Scientist: The surface this minibinder covers is a mix of strands, loops and helices on a DUF1436 family protein from Proteus.

The target sequence is: MSISKKNTLRASVYFNNDYYIITTLSKIGIYLIDFKKGYKVLSKDPFDADLGFFTRNALIQSEILDANSSEYHEMRNNEGLYSEWVKKIIKECNYKNKTTLFKNMNLCNVNVTDGIISIIPYDHLRLDHWIGKSMPNNAIITLKTNCSDEVLGASIKKAFTRCINCKV

The 78-residue, three-helix binder starts as: MFQALEEVYEDIKEEKKELKEKGDDKKLKNLKEVADDFIAQILQTAEELKKEGDEDSEEVYEEMIKILKKIYKEVKKD

Structure prediction before any mutation:
Amino acid sequence: MSISKKNTLRASVYFNNDYYIITTLSKIGIYLIDFKKGYKVLSKDPFDADLGFFTRNALIQSEILDANSSEYHEMRNNEGLYSEWVKKIIKECNYKNKTTLFKNMNLCNVNVTDGIISIIPYDHLRLDHWIGKSMPNNAIITLKTNCSDEVLGASIKKAFTRCINCKV
Amino acid sequence: MFQALEEVYEDIKEEKKELKEKGDDKKLKNLKEVADDFIAQILQTAEELKKEGDEDSEEVYEEMIKILKKIYKEVKKD
Repeated sequence: MSISKKNTLRASVYFNNDYYIITTLSKIGIYLIDFKKGYKVLSKDPFDADLGFFTRNALIQSEILDANSSEYHEMRNNEGLYSEWVKKIIKECNYKNKTTLFKNMNLCNVNVTDGIISIIPYDHLRLDHWIGKSMPNNAIITLKTNCSDEVLGASIKKAFTRCINCKV
Repeated sequence: MFQALEEVYEDIKEEKKELKEKGDDKKLKNLKEVADDFIAQILQTAEELKKEGDEDSEEVYEEMIKILKKIYKEVKKD
């Protein structure tokens, strides 16, 4: 096993110009939102250190789930969990519906592999769908895991300036 | 659907390679099932997008289908 693939921690950070939403991703063969780990919502213009802190907290919770575990099967049957997650965020952030929540929603994934943090901006397709990186590899920001929360948060904010919205 | 589609494709490729090296047939079967579920979910979204009918939706639809074909072929191999 390559150390890089087996020990990857993942979190997703979403930003729609009003709120950051930070989630943990866990692996069930592929990485998906781990709804049992919760989420964190921060208003726009958070302190860099707060954004970094909560992102690092989400990363630490990332795990590889065993196919024999109940958690694995709960994540695999996740459509109800995702729907509940979206409904909670709509209510918490006082949006009218899913369309207004996701209208300008950009995504950055944050991966930790081999002591390196990679912050990866993604292209926004439509609503709650994102596709691969259309930006060149130099759009990815890399940091050492021992960087400060402030550096991590500032770097995430910088990565969001590199996100592309295809069309709404 | 929660992440970039090309990242999912690469994750499936790498996980399949690792599981084949280990000879873990049970986890390979589980990976295929998870991937099939993911493909079905994305196909449903792509169909909804196609019903929108505008020019930009068609471009996004085509990109989604292109990536889904890569995922599907990878899942069906071996």

How do we judge replacements?

Colleague: Each design is compared with the best so far, which we call the template. All the structures and binding effects we discuss are computed, not measured.

Scientist: Would the L5V/K22G variant be a stronger or a weaker candidate for binding?

Colleague: Weaker, the prediction suggests. In binder helix 1, Leu5 only grazes target Trp130, and Lys22 has no steady partner. Valine and glycine both suit helices less well, which may matter, but the variant cannot be placed reliably on the target.

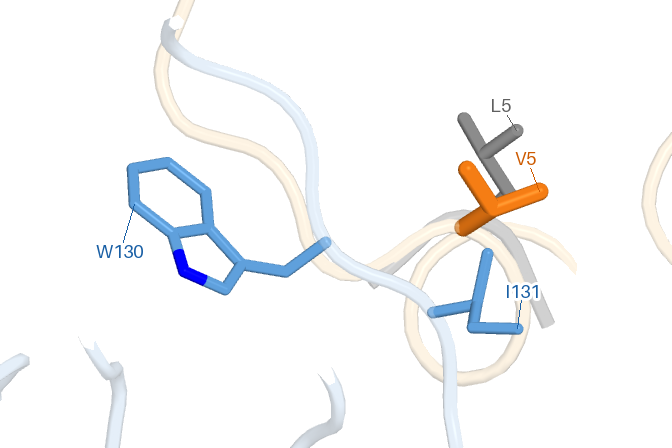
L5V beside target Trp130 and Ile131, with the old side chain gray, the new one orange and target residues blue. The close-ups each come from a single predicted structure, whose polar contacts are dashed; the description keeps to bonds found in a majority of the models.

Scientist: Would F2I/L31E/E33D be a step backward?

Colleague: Yes, predicted binding worsens. In the template, Phe2 of the opening loop rests against target Ile33 and Tyr82. On binder helix 2, Leu31 meets target Gly29, and Glu33 pairs with target Arg76. The variant has no dependable binding position, so the cause stays open.

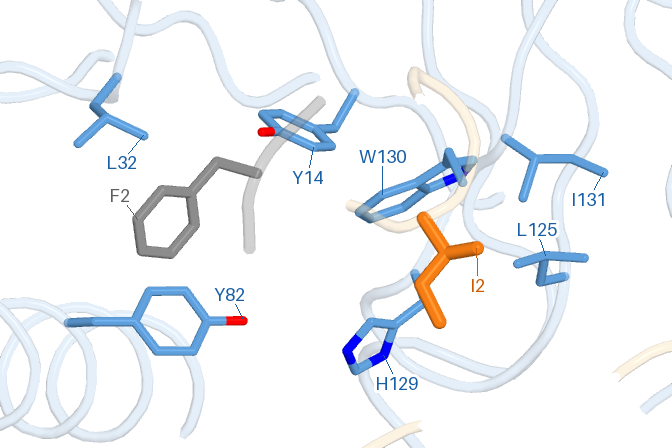
F2I, overlaid on the template's pose, near target Tyr14, Tyr82 and Trp130.

Scientist: What does Q3E/A4S/K16I/V34I do to complex formation?

Colleague: It is predicted to be disfavoured. Binder Gln3 originally hydrogen-bonds to the backbone of target Tyr31, Ala4 meets target Tyr122, and Val34 lies against target Ile28, Ile30 and Arg76. Binder Lys16 has no steady contact. With the variant's placement uncertain, no single replacement can be blamed.

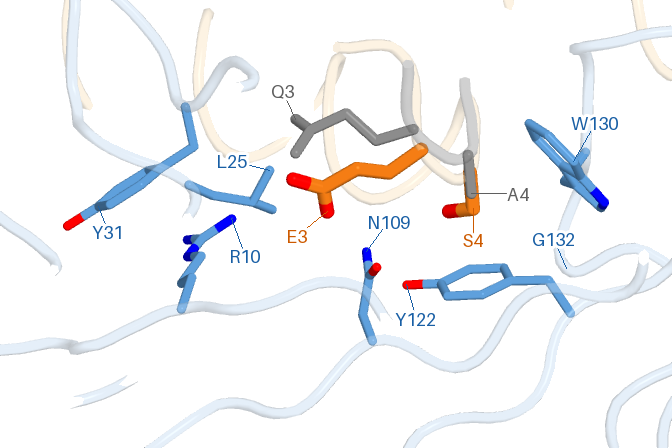
Q3E/A4S near target Tyr31, Tyr122 and Trp130.

Scientist: Is L5E/E6R/V34F a stronger or a weaker candidate?

Colleague: It is expected to be weaker. It adds charge beside target Trp130, reverses a charge by target Gly132, and puts a bulky ring where binder Val34 fits against the target. Any of these might interfere, but no trustworthy complex emerges to show which.

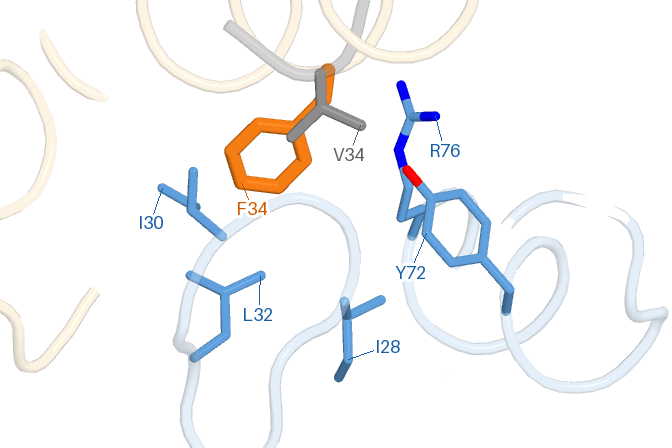
V34F near target Ile28, Ile30 and Arg76.

Scientist: Would F2Y/Q3R/E14D/L49W set the binder back?

Colleague: No, the prediction is more like standing still, so we keep the template. Binder Tyr2 retains the phenylalanine's contacts, Asp14 forms a salt bridge with target Lys5, and Trp49 reaches target Arg126, Leu127 and His129. However, binder Arg3 sits near target Arg10, and repulsion between them may offset the gains.

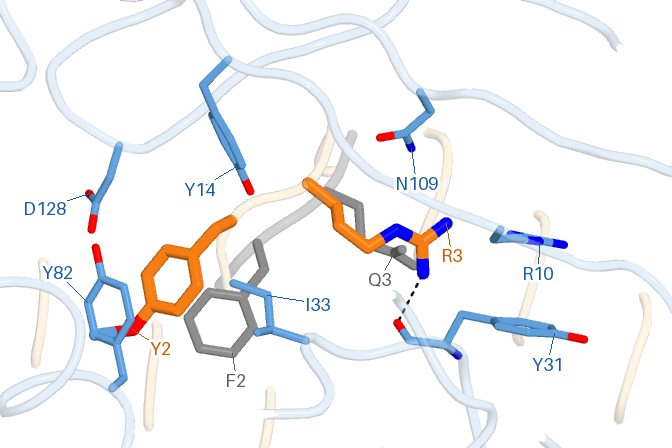
F2Y/Q3R among target Arg10, Tyr14, Tyr31 and Tyr82.

Scientist: Predict the effect of Q3E/A4N/V8I/N30E on complex formation.

Colleague: It is predicted to be disfavoured. Binder Gln3 and Ala4 contact target Tyr31 and Tyr122, while Val8 and Asn30 only skim the target. The variant finds no convincing position, so its contacts offer no explanation. The starting design remains the template.

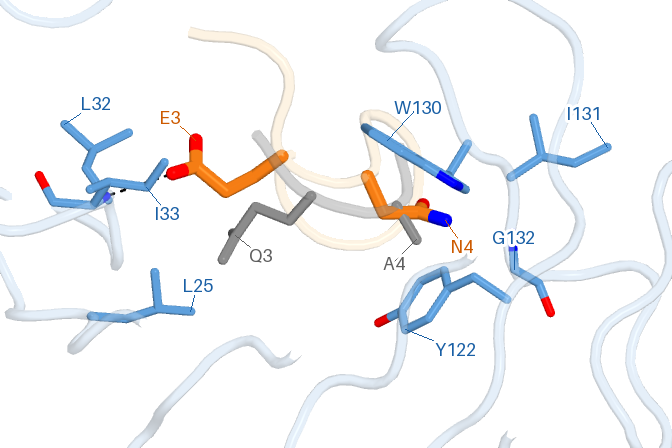
Q3E/A4N near target Leu32, Tyr122 and Trp130.

Scientist: Would F2M/E6D/D56E/V60A make a stronger or a weaker candidate?

Colleague: Stronger, by the prediction, and it becomes the template. Binder Met2 keeps the contacts with target Ile33 and Tyr82 and adds packing with Tyr14, Trp85 and Phe102, perhaps because a flexible chain fits this aromatic pocket better than a ring. The shorter binder Asp6 gains hydrogen bonds to the backbone of target Gly132 and Lys133.

On binder helix 3, Ala60 meets target Leu125, while position 56 loses its salt bridge to target Lys167. The binder's backbone also pairs with that of target Asp128 and Trp130. The four replacements share the credit.

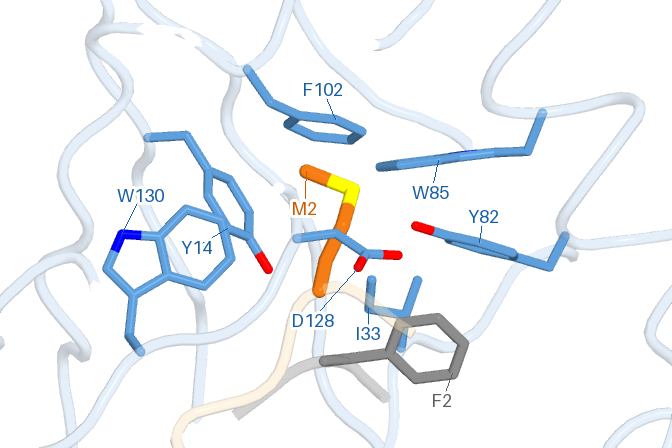
F2M among target Tyr14, Tyr82, Trp85 and Phe102.

Scientist: Is M2V/E33Y a step backward?

Colleague: Yes, modelled binding worsens. Binder Val2 still occupies the pocket, but the backbone bonds from positions 2 and 3 to target Asp128 disappear. Binder Tyr33 cannot keep glutamate's salt bridge to target Arg76, and binder Asp37 loses its bridge too. Either set of losses could be responsible.

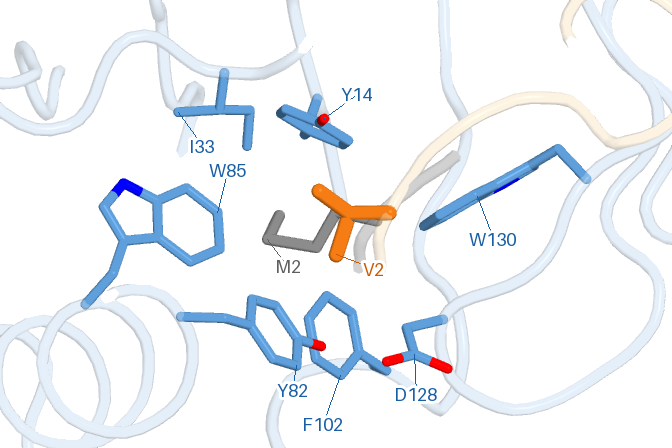
M2V among target Tyr14, Trp85, Phe102 and Asp128.

Scientist: How does E7Q/A60V affect complex formation?

Colleague: It is predicted to be favoured, and both replacements carry forward. Binder Gln7 keeps a hydrogen bond to target Tyr122 but gives up glutamate's links to target Arg10 and Asn109. Binder Val60 touches target Arg126 as well as Leu125. A neutral amide may be easier to withdraw from water, but the contacts alone do not explain the gain.

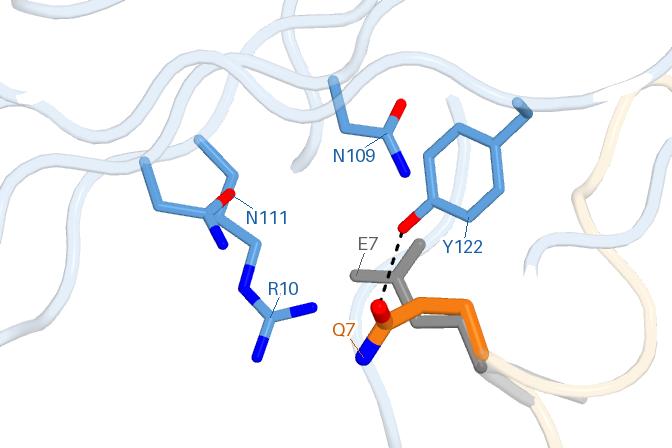
E7Q near target Arg10, Asn109 and Tyr122.

Scientist: Stronger or weaker with M2F/A4S/D6N/N30E?

Colleague: Much weaker, the prediction says. Binder Asn6, though about the size of aspartate, loses the hydrogen bonds to target Gly132 and Lys133, suggesting that the negative charge matters. Binder Ser4 loses alanine's contact with target Trp130, and Gln3 loses its backbone bond there. Binder Phe2 keeps methionine's partners, and Glu30 stays peripheral.

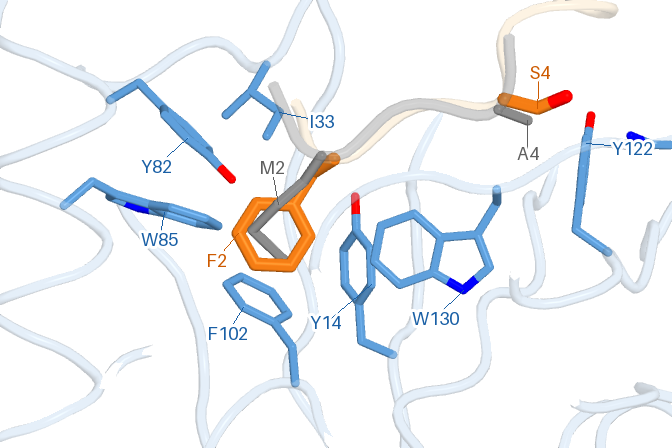
M2F/A4S among target Tyr14, Trp85, Tyr122 and Trp130.

Scientist: Would N30L/V34I be a step backward?

Colleague: No, a predicted step forward, giving a new template. On binder helix 2, Leu30 settles against target Tyr72, which asparagine hardly reaches. Binder Ile34 keeps target Ile30 and exchanges Arg76 for Gly29 and Tyr72. Nonpolar cover for that ring plausibly helps, as may a new salt bridge from binder Lys27 to target Asp66.

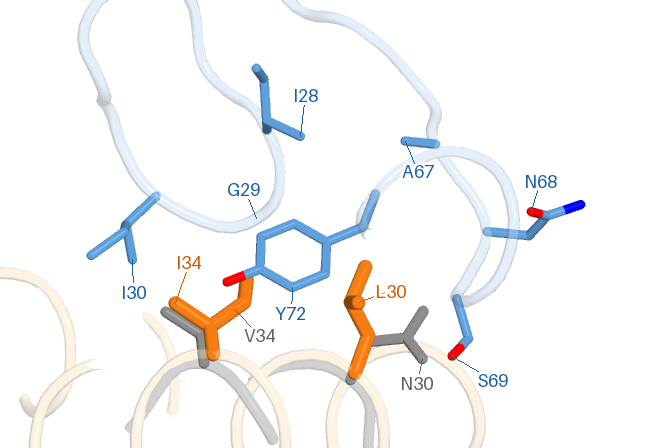
N30L/V34I near target Gly29, Ile30 and Tyr72.

Scientist: What is the outlook for complex formation with A4L/D6Q/Q41R/T45Y?

Colleague: It is predicted to be strongly disfavoured. The binder shifts, Gln6 loses aspartate's hold on the target loop, and the backbone bonds to target Trp130 break. Binder Leu4 keeps alanine's partners. On helix 2, binder Arg41 reaches target Arg76, and Tyr45 reaches target Tyr82 and Asp128, but these additions apparently cannot compensate.

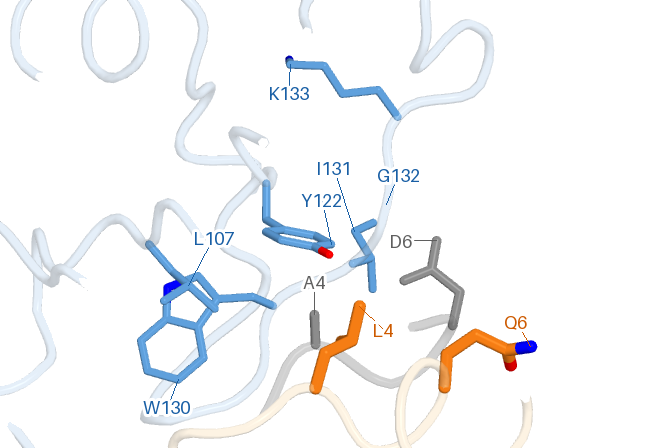
A4L/D6Q near target Tyr122, Trp130 and Gly132.

Scientist: Would Q3A/L5S/D6L bind more strongly or more weakly?

Colleague: Far more weakly, as modelled. The side chain of binder Leu6 cannot hydrogen-bond to target Gly132, and Ala3 loses the backbone pairing with target Asp128 and Trp130. Binder Ser5 gains a hydrogen bond to target His129, seemingly too little in return.

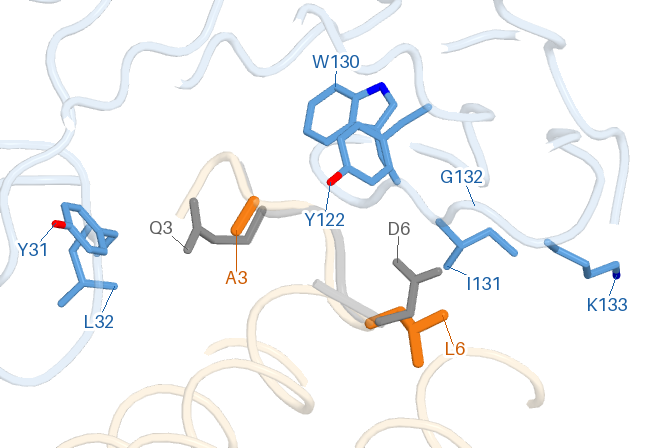
Q3A/D6L near target Trp130, Ile131 and Gly132.

Scientist: Does D6L/V8L move the binder backward?

Colleague: Yes, predicted binding worsens greatly. Binder Leu6 touches target Ile131 and Gly132 but lacks aspartate's hydrogen bond, and binder Met2 loses its bonds to target Tyr14 and Asp128. Binder position 8 only brushes target Ile30 either way, making position 6 the likelier cause.

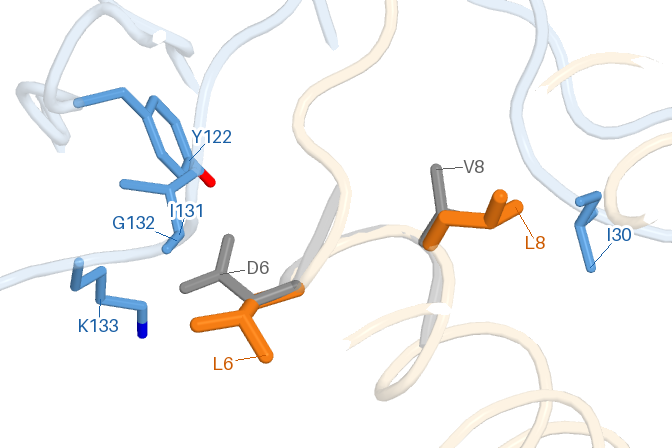
D6L/V8L near target Ile30, Ile131 and Gly132.

Scientist: Predict what E56R/S57M/I67T does to complex formation.

Colleague: It is expected to be disfavoured. In the current template, Glu56 and Ser57 of helix 3 hold target Arg126 through a salt bridge and a hydrogen bond. Arginine reverses the charge, methionine removes the hydroxyl, and both links vanish. The smaller binder Thr67 also loses most of the contact with target Ile131. All three may contribute.

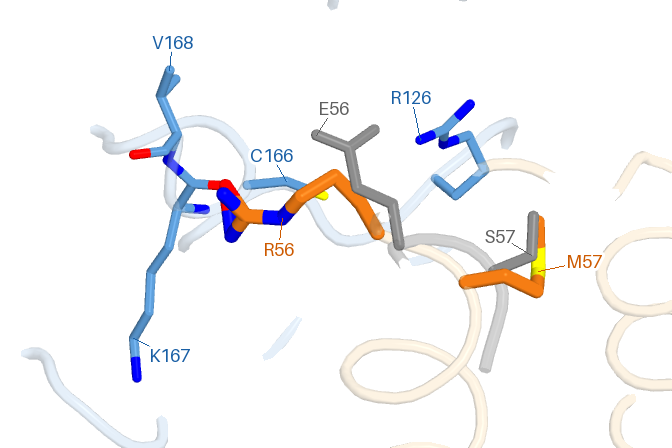
E56R/S57M near target Arg126, Lys167 and Val168.

Scientist: Is V8M/D37V/E59D a stronger or a weaker candidate?

Colleague: Weaker, according to the prediction. Binder Val37 cannot make aspartate's hydrogen bond to target Tyr72, and nearby Glu33 loses its bonds to target Ser69 and His73, so helix 2 may be held less well. Binder positions 8 and 59 make little contact before or after.

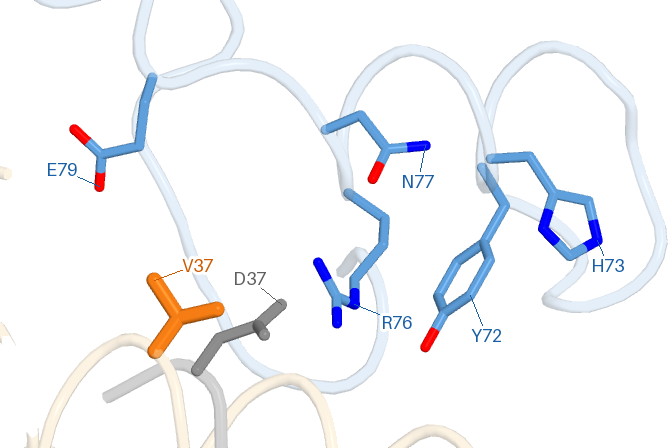
D37V near target Tyr72, His73 and Arg76.

Scientist: Would L5G/F38L/V60A be a step backward?

Colleague: No, the computed result is a step forward, and all three enter the template. Binder Gly5 loses leucine's contact with target His129 but keeps the backbone bond to Trp130. Binder Leu38 still meets target Leu32, and Ala60 lies against target Leu125 and Arg126. Binder Glu48 gains a salt bridge to target Lys98. Smaller side chains may let the helices settle differently, although position 60 has now changed both ways in improved designs.

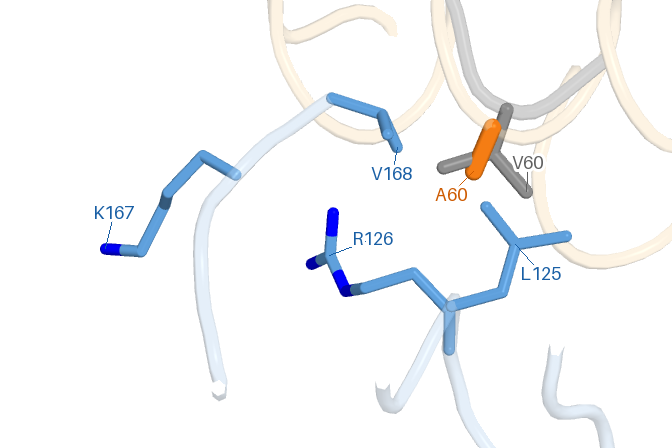
V60A beside target Leu125 and Arg126.

Scientist: How would K22E/D37E affect complex formation?

Colleague: It is predicted to stay about the same, so the template stands. Binder Glu22 gains a salt bridge to target Lys5, and Glu37 keeps the one that Asp37 now makes with target Arg76. The loss of a backbone bond from binder Gln3 to target Asp128 may cancel any benefit.

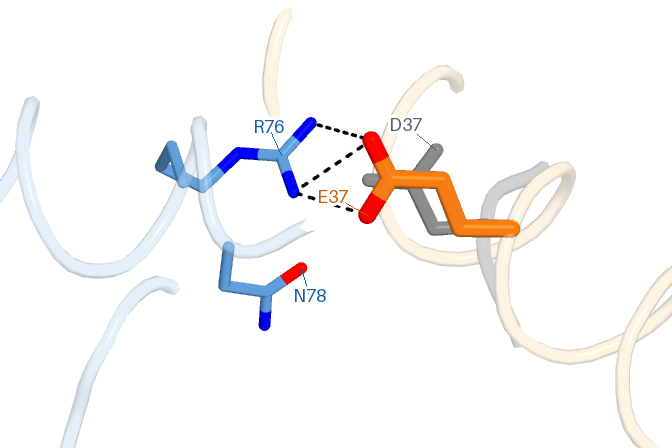
D37E beside target Arg76 and Asn78.

Scientist: Which design comes out best overall?

Colleague: The one carrying F2M/L5G/E6D/E7Q/N30L/V34I/F38L/D56E/V60A. It is predicted to bind far better than the starting design, with a confidently modelled interface.

Its sequence is: MMQAGDQVYEDIKEEKKELKEKGDDKKLKLLKEIADDLIAQILQTAEELKKEGDEESEEAYEEMIKILKKIYKEVKKD

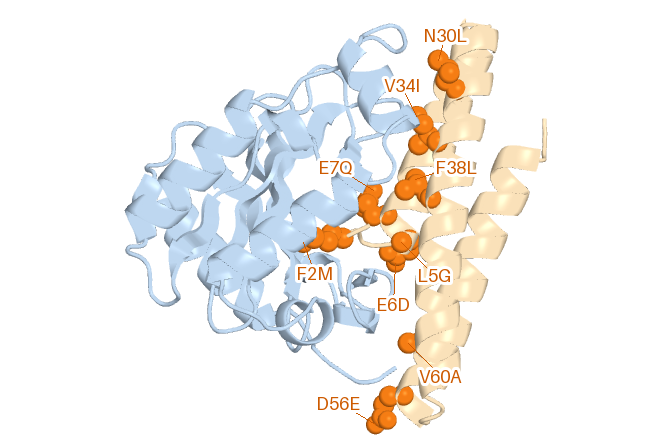
The final complex, with the target pale blue, the binder pale orange and side chains that differ from the start as orange spheres.

Scientist: So what does this target want from a binder?

Colleague: The predictions favour an opening segment whose backbone pairs with target Asp128 and Trp130, with a flexible, nonpolar Met2 in the aromatic pocket. The clearest preference is for binder Asp6, whose short acidic side chain bonds to the target backbone at Gly132 and Lys133. Every design replacing it fares far worse, though none changes it alone.

With less certainty, they favour binder Ala4 and a neutral Gln7 beside target Tyr122, and aliphatic residues at binder positions 30 and 34 against target Tyr72. Acids at binder positions 33 and 37 suit target Arg76, and either alanine or valine at 60 suits target Leu125.

They argue against disturbing the backbone pairing, putting positive charge near target Arg10 or Arg126, and trading polar anchors for nonpolar bulk. Extra contacts elsewhere do not reliably make up for those losses.